# Nanobody edits against the RelE toxin: residue-by-residue notes on one design series

The target is the addiction module toxin RelE from an unclassified Candidatus Melainabacteria bacterium, the toxin half of a toxin-antitoxin pair. The binder is a nanobody (VHH). Everything said here about structure and binding is inferred by computation, not observed in an experiment.

Target sequence, RelE: MNWQIIDYKFKKEIDNLPVQCKKKYAVFKYISEHSGLKGIGGYPGFKLEQLKGNLKGVYSVRLNIAYRVLFIVNEEKKLIEIYEVSKHEYNQ

Starting nanobody: EVQLVESGGGLVQPGGSLRLSCAASGVTDDIINVGWFRQAPGKGREFVATHIRTISVSRTNYADSVKGRFTISRDNAGNSVYLQMNSLRAEDTAVYYCLFGILRSSSGRRIEDYWGQGTQVTVSS

In silico complex, binder last:
């Protein structure tokens, strides 16, 4: 029962990540495809968290101290859609 | 450049209704989320309503204090967001701000928040 990851809009941003971040994104994608949000939550290195306020329902993982992946989850269709791939600043 | 124009605020009696509008111009990137926040005198800005629309998701969230009374909507063909406010109460008195979350194309792409200047809503007898 695999999940589908929708990330095609961010191919350029993903390809331009530092090498270590690209490797961690590949791990994120593999875990997500096989186990969805539950799998990601069981992997402490990602520091999975849900955003607040106007972004409630959007999730965040860390690729390293600086880079984040934001995504949204459709549980009914087992889809994870990439929402943002960026260098993190703790701006709200 | 992105510009937001708000309208629809005013003075209304308790139990009354107002409809706020916010139109965005100069937007060339994807608008991912739209919303309304409010700020009462002496208080912080608080969340009222949002609508997130992506490829796979269309989701609306409301603050508990406004559920059942307020409705956010968005013009899908245009760059406008609305807030229908019914059954208004004195505690709804605040400056209301619209928010557009826009996914900017640039290196290190992020969703950037754009805020209106605010419109006053006063609910008083």
């Amino acid at each position: 029962m695999n999940w589908q990851i929708i990330d095609y809009k961010f191919k350029k941003e993903i390809d331009n990540l530092p090498v270590q971040c690209k490797k961690k994104y590949a791990v994120f994608k593999y875990i997500s495809e096989h186990s969805g949000l539950k799998g990601i939550g069981g992997y402490p290195g990602f520091k999975l968290e849900q955003l607040k306020g106007n972004l409630k329902g959007v999730y965040s993982v860390r690729l390293n101290i600086a880079y984040r992946v934001l995504f949204i989850v459709n549980e009914e269709k087992k889809l994870i859609e990439i929402y943002e791939v960026s260098k993190h600043e703790y701006n709200q | 450049e992105v510009q937001l124009v708000e309208s629809g605020g005013g003075l209304v009696q308790p139990g009354g209704s107002l409809r706020l509008s916010c139109a965005a111009s100069g937007v060339t990137d994807d608008i991912i989320n739209v919303g309304w926040f409010r700020q009462a005198p002496g208080k912080g800005r608080e969340f009222v309503a949002t609508h997130i629309r992506t490829i796979s998701v269309s989701r609306t969230n409301y603050a508990d204090s406004v559920k059942g009374r307020f409705t956010i909507s968005r013009d899908n063909a245009g760059n406008s967001v609305y807030l229908q406010m019914n059954s208004l109460r004195a505690e709804d008195t605040a400056v209301y701000y619209c928010l557009f979350g826009i996914l900017r194309s640039s290196s290190g792409r992020r969703i950037e928040d754009y805020w209106g200047q605010g419109t006053q809503v006063t609910v008083s007898s």

Numbering is sequential along each chain, not an antibody scheme.

The starting nanobody is modelled with all three CDRs on the toxin. In CDR1, Asp30 forms a salt bridge with the toxin's Lys9, and Ile32 rests against its Tyr83. CDR2 runs beside the toxin's strands: Thr54 and Ser56 hydrogen-bond to Glu81, Ser56 also reaches Asn74 through its backbone, and Arg59 bonds to the backbone of Val73. Ile55 lies near Tyr8 and Lys9. In CDR3, Leu103 touches Phe10, Arg109 forms a salt bridge with Glu13, Arg110 lies along Glu84 and Ser86, and Ile111 covers Tyr83 while its backbone bonds to Glu84. Thr50, Leu99 and the framework residue Phe37 gather around Asn54, in a toxin loop.

Each mutant below is compared with the reference, meaning the best design so far. The starting nanobody is the first reference.

## I52F

The first mutant carries I52F in CDR2, and the modelled interface deteriorates. In the reference, Ile52 makes only light contact with the toxin, brushing Asn54, Leu55, Lys56, Val58, Ile72 and Tyr83. Phe52 cannot be placed with confidence. A likely reason is size: the aromatic ring is bulkier than isoleucine in a spot with many neighbours. The reference stays as it is.

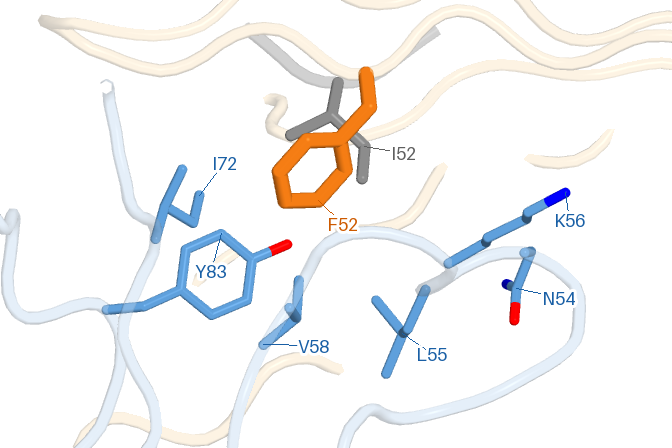
Close-up of I52F, with the old side chain in gray, the new one in orange and the toxin's Asn54, Leu55, Lys56, Val58, Ile72 and Tyr83 in blue. Only one of the repeated predictions is pictured each time, with dashes for its possible hydrogen bonds; the discussion ignores those that don't recur across predictions.

## L99I

This mutant has L99I in CDR3, and the modelled interface holds roughly level. Leu99 sits against the toxin's Asn54, and Ile99 does the same. The two side chains are similar in size and equally greasy, which probably explains the small effect. A few new contacts appear elsewhere, including a hydrogen bond from the binder's Asn33 to Tyr83, without a clear predicted gain. The edit is not carried forward.

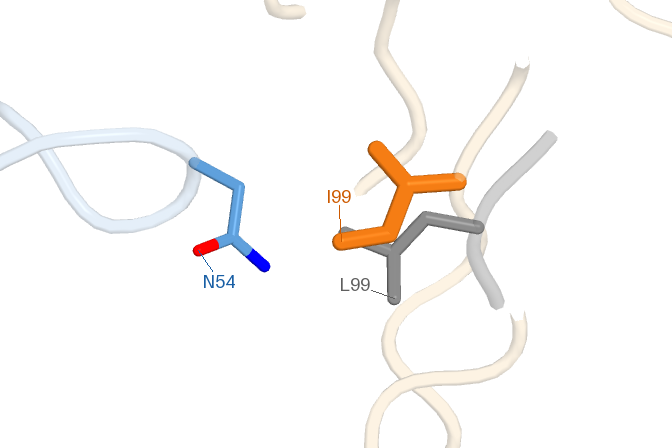
Close-up of L99I beside the toxin's Asn54.

## T50K

Here the edit is T50K in CDR2, and the modelled interface deteriorates. Thr50 is a small residue resting on the toxin's Asn54. Lys50 is much longer and charged, and the model finds no reliable position for it. Perhaps the space that suits threonine is too tight for lysine. The reference keeps Thr50.

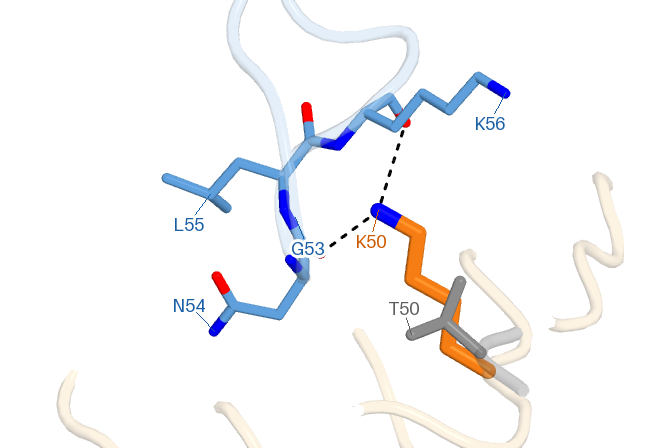
Close-up of T50K, with the toxin's Gly53, Asn54, Leu55 and Lys56.

## L99R and I111V

Two CDR3 edits arrive together, L99R and I111V, and the modelled interface improves. Arg99 has only a light touch on the toxin's Asn54, where Leu99 sat more firmly. Val111 keeps both of isoleucine's contacts, the one with Tyr83 and the backbone hydrogen bond to Glu84. Elsewhere, the salt bridge between the binder's Arg109 and Glu13 disappears. The contacts do not account for the gain, and nothing here separates the two edits. Both are carried forward in the new reference.

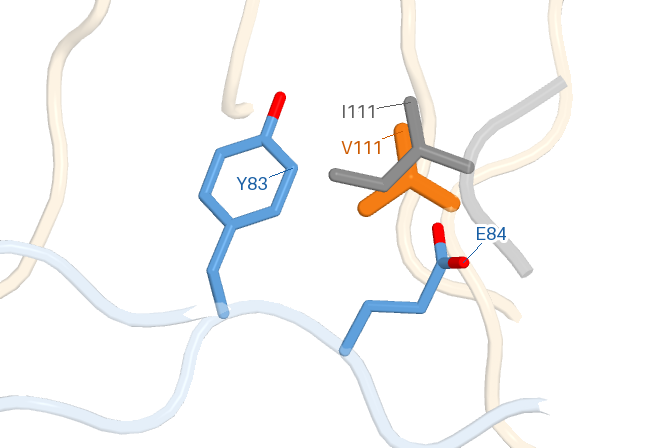
Close-up of I111V, with the toxin's Tyr83 and Glu84.

## D30E and L103F

This mutant combines D30E in CDR1 with L103F in CDR3, and the modelled interface deteriorates. Asp30 holds a salt bridge with the toxin's Lys9, and Leu103 lies against Phe10. Neither Glu30 nor Phe103 is placed with confidence. Glutamate keeps the negative charge, so charge alone does not explain the loss; the added size of both side chains may matter. The share of each edit is unknown, and both are dropped.

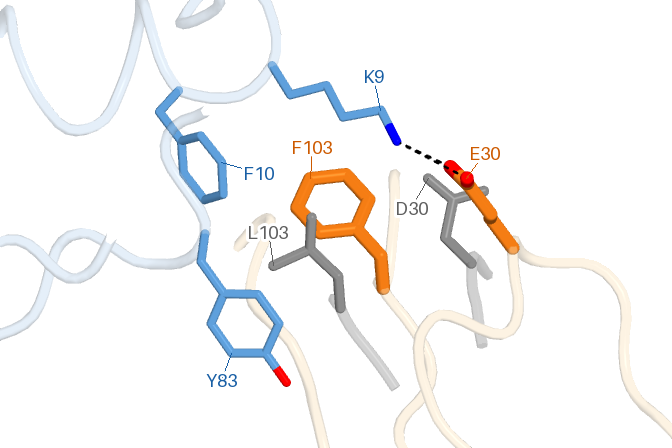
Close-up of L103F and D30E, with the toxin's Lys9, Phe10 and Tyr83.

## V111L

The edit is V111L in CDR3, and the modelled interface barely changes overall. Leu111 still covers the toxin's Tyr83, but the backbone hydrogen bond to Glu84 is no longer seen. Small gains elsewhere, such as a hydrogen bond from the binder's Asn61 to the backbone of Asn54, may offset that. Val111 stays in the reference.

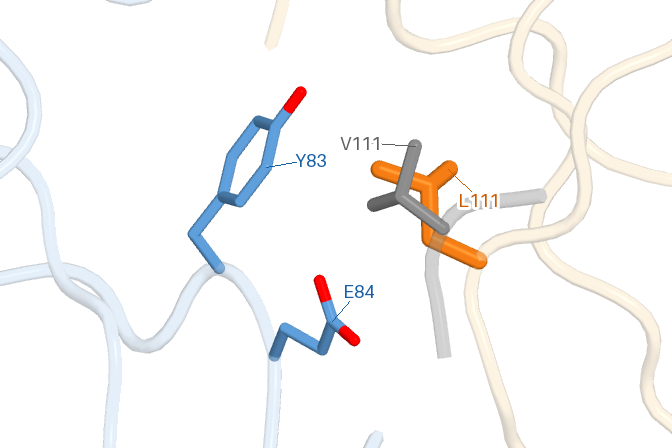
Close-up of V111L, with the toxin's Tyr83 and Glu84.

## R109I

With R109I in CDR3, the modelled interface deteriorates badly. In the reference, Arg109 lies along the toxin's Lys9, Phe10 and Glu13; its side chain hydrogen-bonds to the backbone of Lys9, and its own backbone bonds to Glu13. Ile109 has no dependable placement. Isoleucine can neither form the side-chain hydrogen bond nor offer a positive charge near Glu13, which probably contributes. Arg109 is retained.

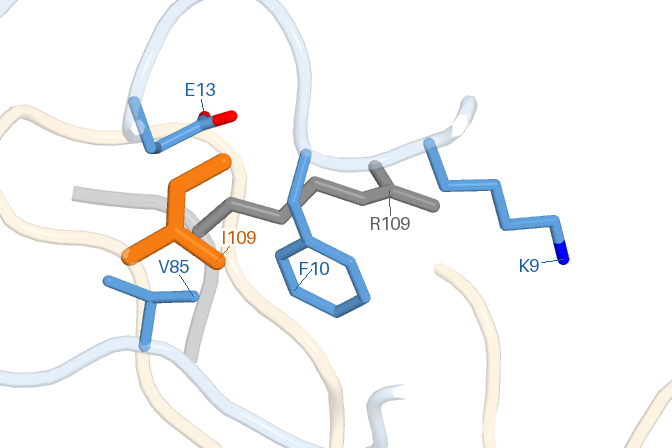
Close-up of R109I, with the toxin's Lys9, Phe10, Glu13 and Val85.

## R110Y

This mutant swaps the neighbouring CDR3 residue, R110Y, and the modelled interface deteriorates. Arg110 rests against the toxin's Glu84, whereas Tyr110 only grazes it. The nearby backbone hydrogen bond from the binder's Val111 to Glu84 goes as well. Arginine's positive charge suits an acidic neighbour, and tyrosine lacks it, so the lost charge is a plausible cause. The reference keeps Arg110.

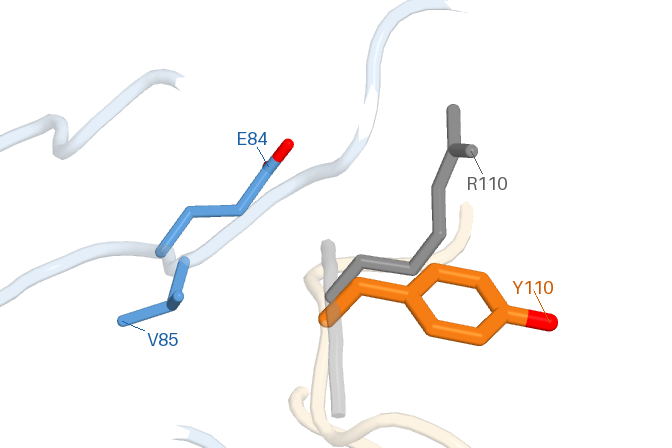
Close-up of R110Y, with the toxin's Glu84 and Val85.

## R109G

Position 109 changes to glycine, R109G, and the modelled interface improves greatly. The arginine side chain's contacts with the toxin's Lys9, Phe10 and Glu13 vanish. What remains is backbone: Gly109 keeps its hydrogen bond to Glu13 and gains a backbone-to-backbone one with Val85. Elsewhere, the binder's Arg99 now hydrogen-bonds to Asn54. Glycine has no side chain to accommodate, which may let the loop come close enough for the backbone pairing. The edit enters the new reference.

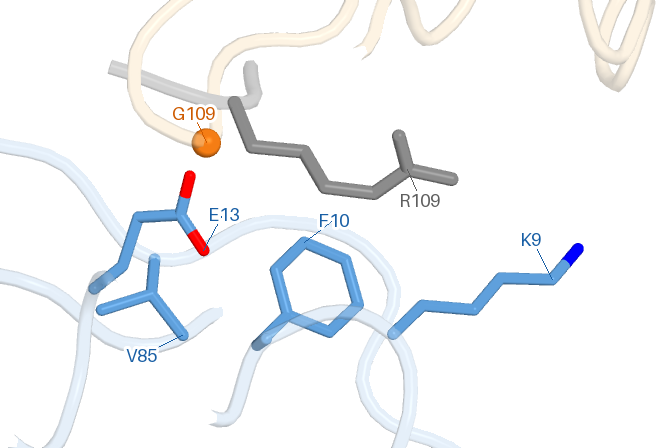
Close-up of R109G, with the toxin's Lys9, Phe10, Glu13 and Val85.

## L103I

The edit is L103I in CDR3, and the modelled interface deteriorates. Leu103 leans on the toxin's Phe10, and so does Ile103. The listed contact is unchanged, so it does not explain the result; the different branching of the two side chains is one possibility. Leu103 stays.

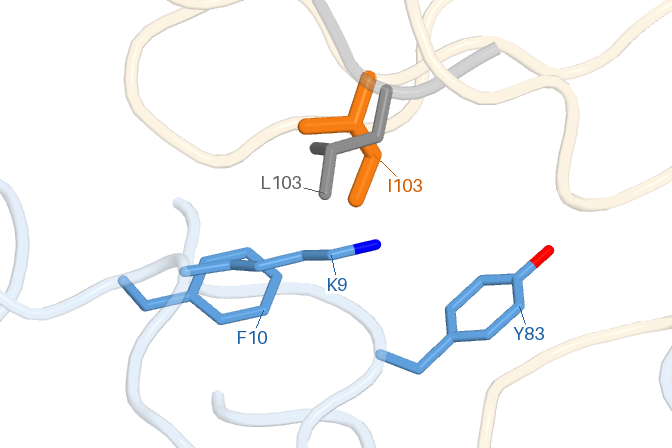
Close-up of L103I, with the toxin's Lys9, Phe10 and Tyr83.

## I55V

In CDR2, I55V leaves the modelled interface about where it was. Ile55 touches the toxin's Ile6 and Tyr8, and its backbone hydrogen-bonds to Glu81. Val55 keeps Ile6 and lies against Glu81, but loses Tyr8 and the backbone bond. Valine is slightly smaller yet still greasy, which probably preserves enough of the contact. The reference is unchanged.

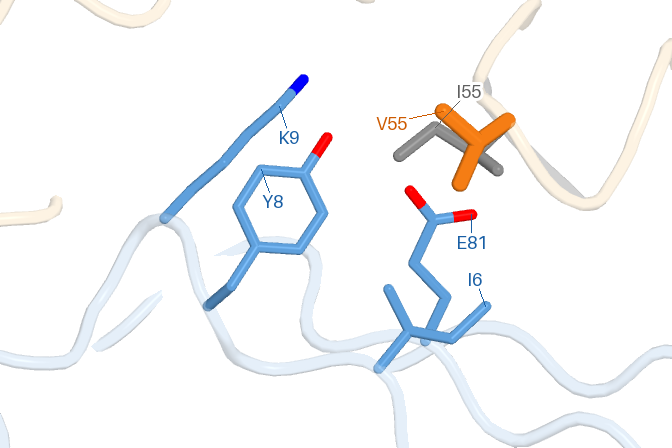
Close-up of I55V, with the toxin's Ile6, Tyr8, Lys9 and Glu81.

## I55H and R99G

I55H in CDR2 is paired with R99G in CDR3, and the modelled interface deteriorates badly. His55 keeps the backbone hydrogen bond to the toxin's Glu81 but gives up Ile6 and Tyr8. Gly99 has no lasting contact with the toxin, so arginine's hydrogen bond to Asn54 is gone. Several of the binder's Ser56 contacts fall away too. A more polar residue at 55 and a missing side chain at 99 could each hurt, and the pair cannot be untangled. Neither edit is kept.

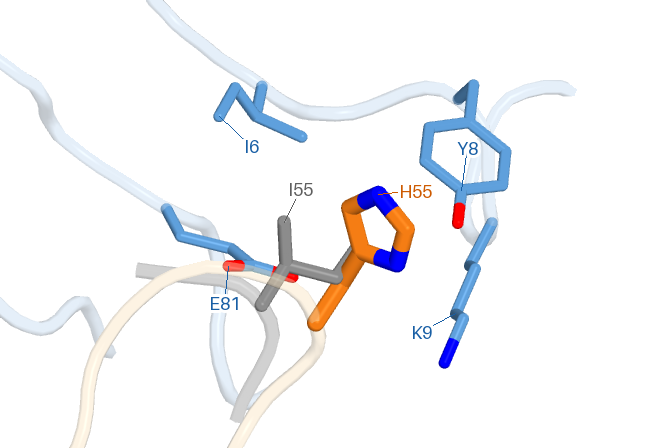
Close-up of I55H, with the toxin's Ile6, Tyr8, Lys9 and Glu81.

## I55M

With I55M, the modelled interface is essentially unchanged. Met55 reproduces the contacts of Ile55: Ile6, Tyr8 and the backbone hydrogen bond to Glu81 on the toxin. Methionine is also greasy and of comparable size, a fair explanation for the match. Ile55 remains in the reference.

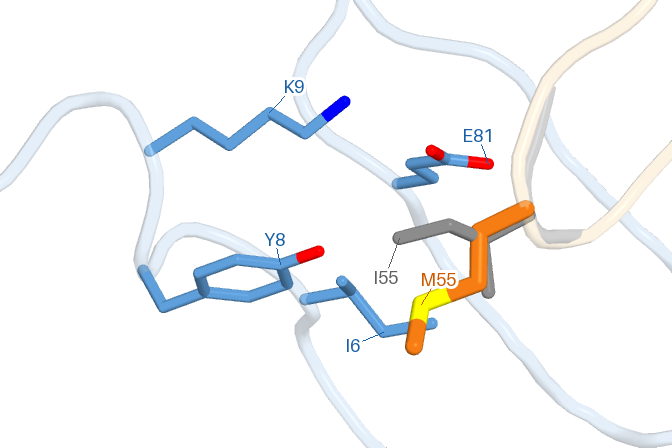
Close-up of I55M, with the toxin's Ile6, Tyr8, Lys9 and Glu81.

## I52V

I52V trims a CDR2 side chain, and the modelled interface deteriorates. Ile52 lightly touches the toxin's Asn54, Leu55, Val58, Ile72 and Tyr83; Val52 reaches only Ile72 and Tyr83. The hydrogen bond from the binder's Asn61 to the backbone of Asn54 also disappears. Valine is probably a little too short to fill this space. Ile52 is kept.

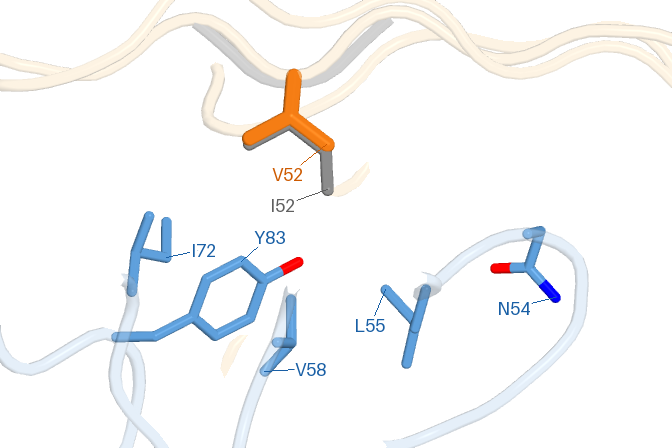
Close-up of I52V, with the toxin's Asn54, Leu55, Val58, Ile72 and Tyr83.

## T50V

This mutant carries T50V in CDR2, and the modelled interface improves. Thr50 touches the toxin's Asn54 and hydrogen-bonds to its backbone. Val50 gives up that bond but keeps the contact, while the binder's Ile52, Ile55 and Val57 each gain a neighbour on the toxin. Valine is close to threonine in size but less polar, which may favor close packing here. The edit joins the new reference.

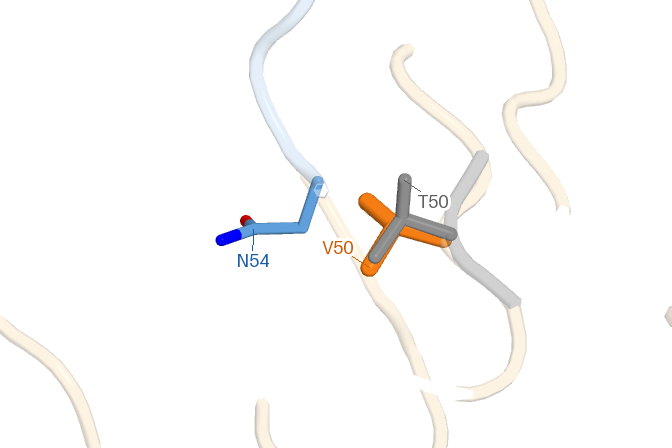
Close-up of T50V beside the toxin's Asn54.

## S56E and G109T

S56E in CDR2 comes with G109T in CDR3, and the modelled interface deteriorates badly. Ser56 hydrogen-bonds to the toxin's Asn74 and Glu81 and touches Leu79; Gly109 pairs its backbone with Val85. Neither replacement is confidently positioned. Glu56 would put a negative charge near Glu81, a likely source of repulsion, though Thr109 could be equally to blame. Both edits are rejected.

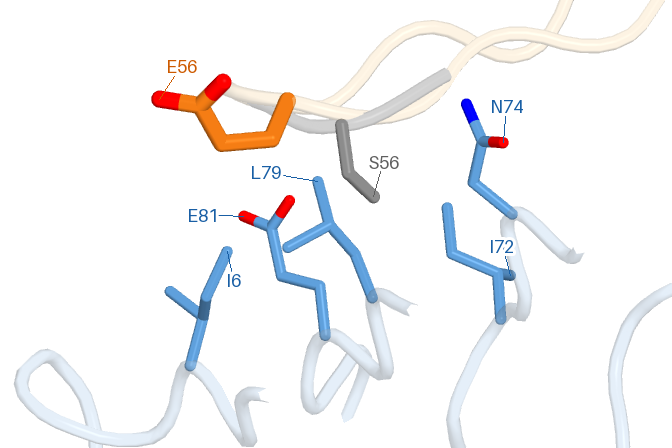
Close-up of S56E, with the toxin's Ile6, Ile72, Asn74, Leu79 and Glu81.

## The resulting design

The best design overall is the T50V mutant, which carries T50V, L99R, R109G and I111V. Its modelled interface is far better than that of the starting nanobody, and its pose is predicted with confidence.

Final nanobody: EVQLVESGGGLVQPGGSLRLSCAASGVTDDIINVGWFRQAPGKGREFVAVHIRTISVSRTNYADSVKGRFTISRDNAGNSVYLQMNSLRAEDTAVYYCRFGILRSSSGGRVEDYWGQGTQVTVSS

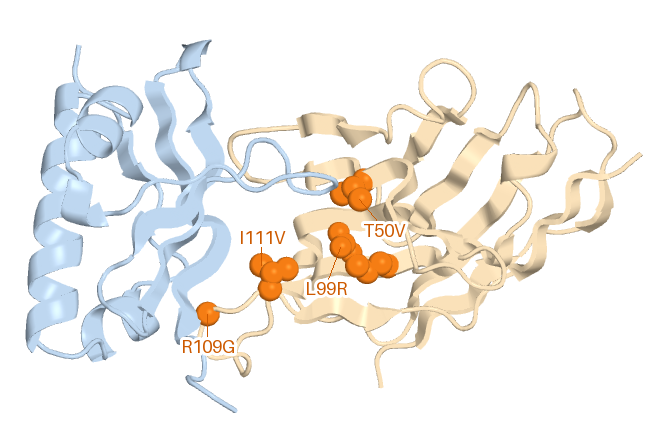
The whole final complex, with the toxin in pale blue, the nanobody in pale orange and the side chains that differ from the start shown as orange spheres.

## What this target wants from a binder

The predictions favor a CDR2 that fits snugly along the toxin's strands. Position 50, beside Asn54, prefers a small, uncharged side chain: valine over threonine, with lysine worse. Position 52 favors isoleucine; both the larger phenylalanine and the smaller valine lose ground. Position 55 tolerates isoleucine, valine or methionine, while histidine is doubtful, having been tried only alongside R99G. Serine at 56 bonds well with Asn74 and Glu81, and an acidic residue there looks risky, though that test also included G109T.

In CDR3, glycine at 109 is the clearest preference. Arginine is workable, isoleucine is much worse, and threonine fares badly in a paired test. Position 110 favors arginine beside Glu84 over tyrosine. Position 103 favors leucine against Phe10; isoleucine is worse, and phenylalanine is suspect from a pair. Position 111 accepts valine or leucine over Tyr83. Arginine at 99 belongs to a pair that helps, but its own share is unproven.

In CDR1, Asp30 facing Lys9 is worth keeping, with glutamate tested only in a losing pair. Above all, avoid bulk where the fit is close, and avoid negative charge near Glu81.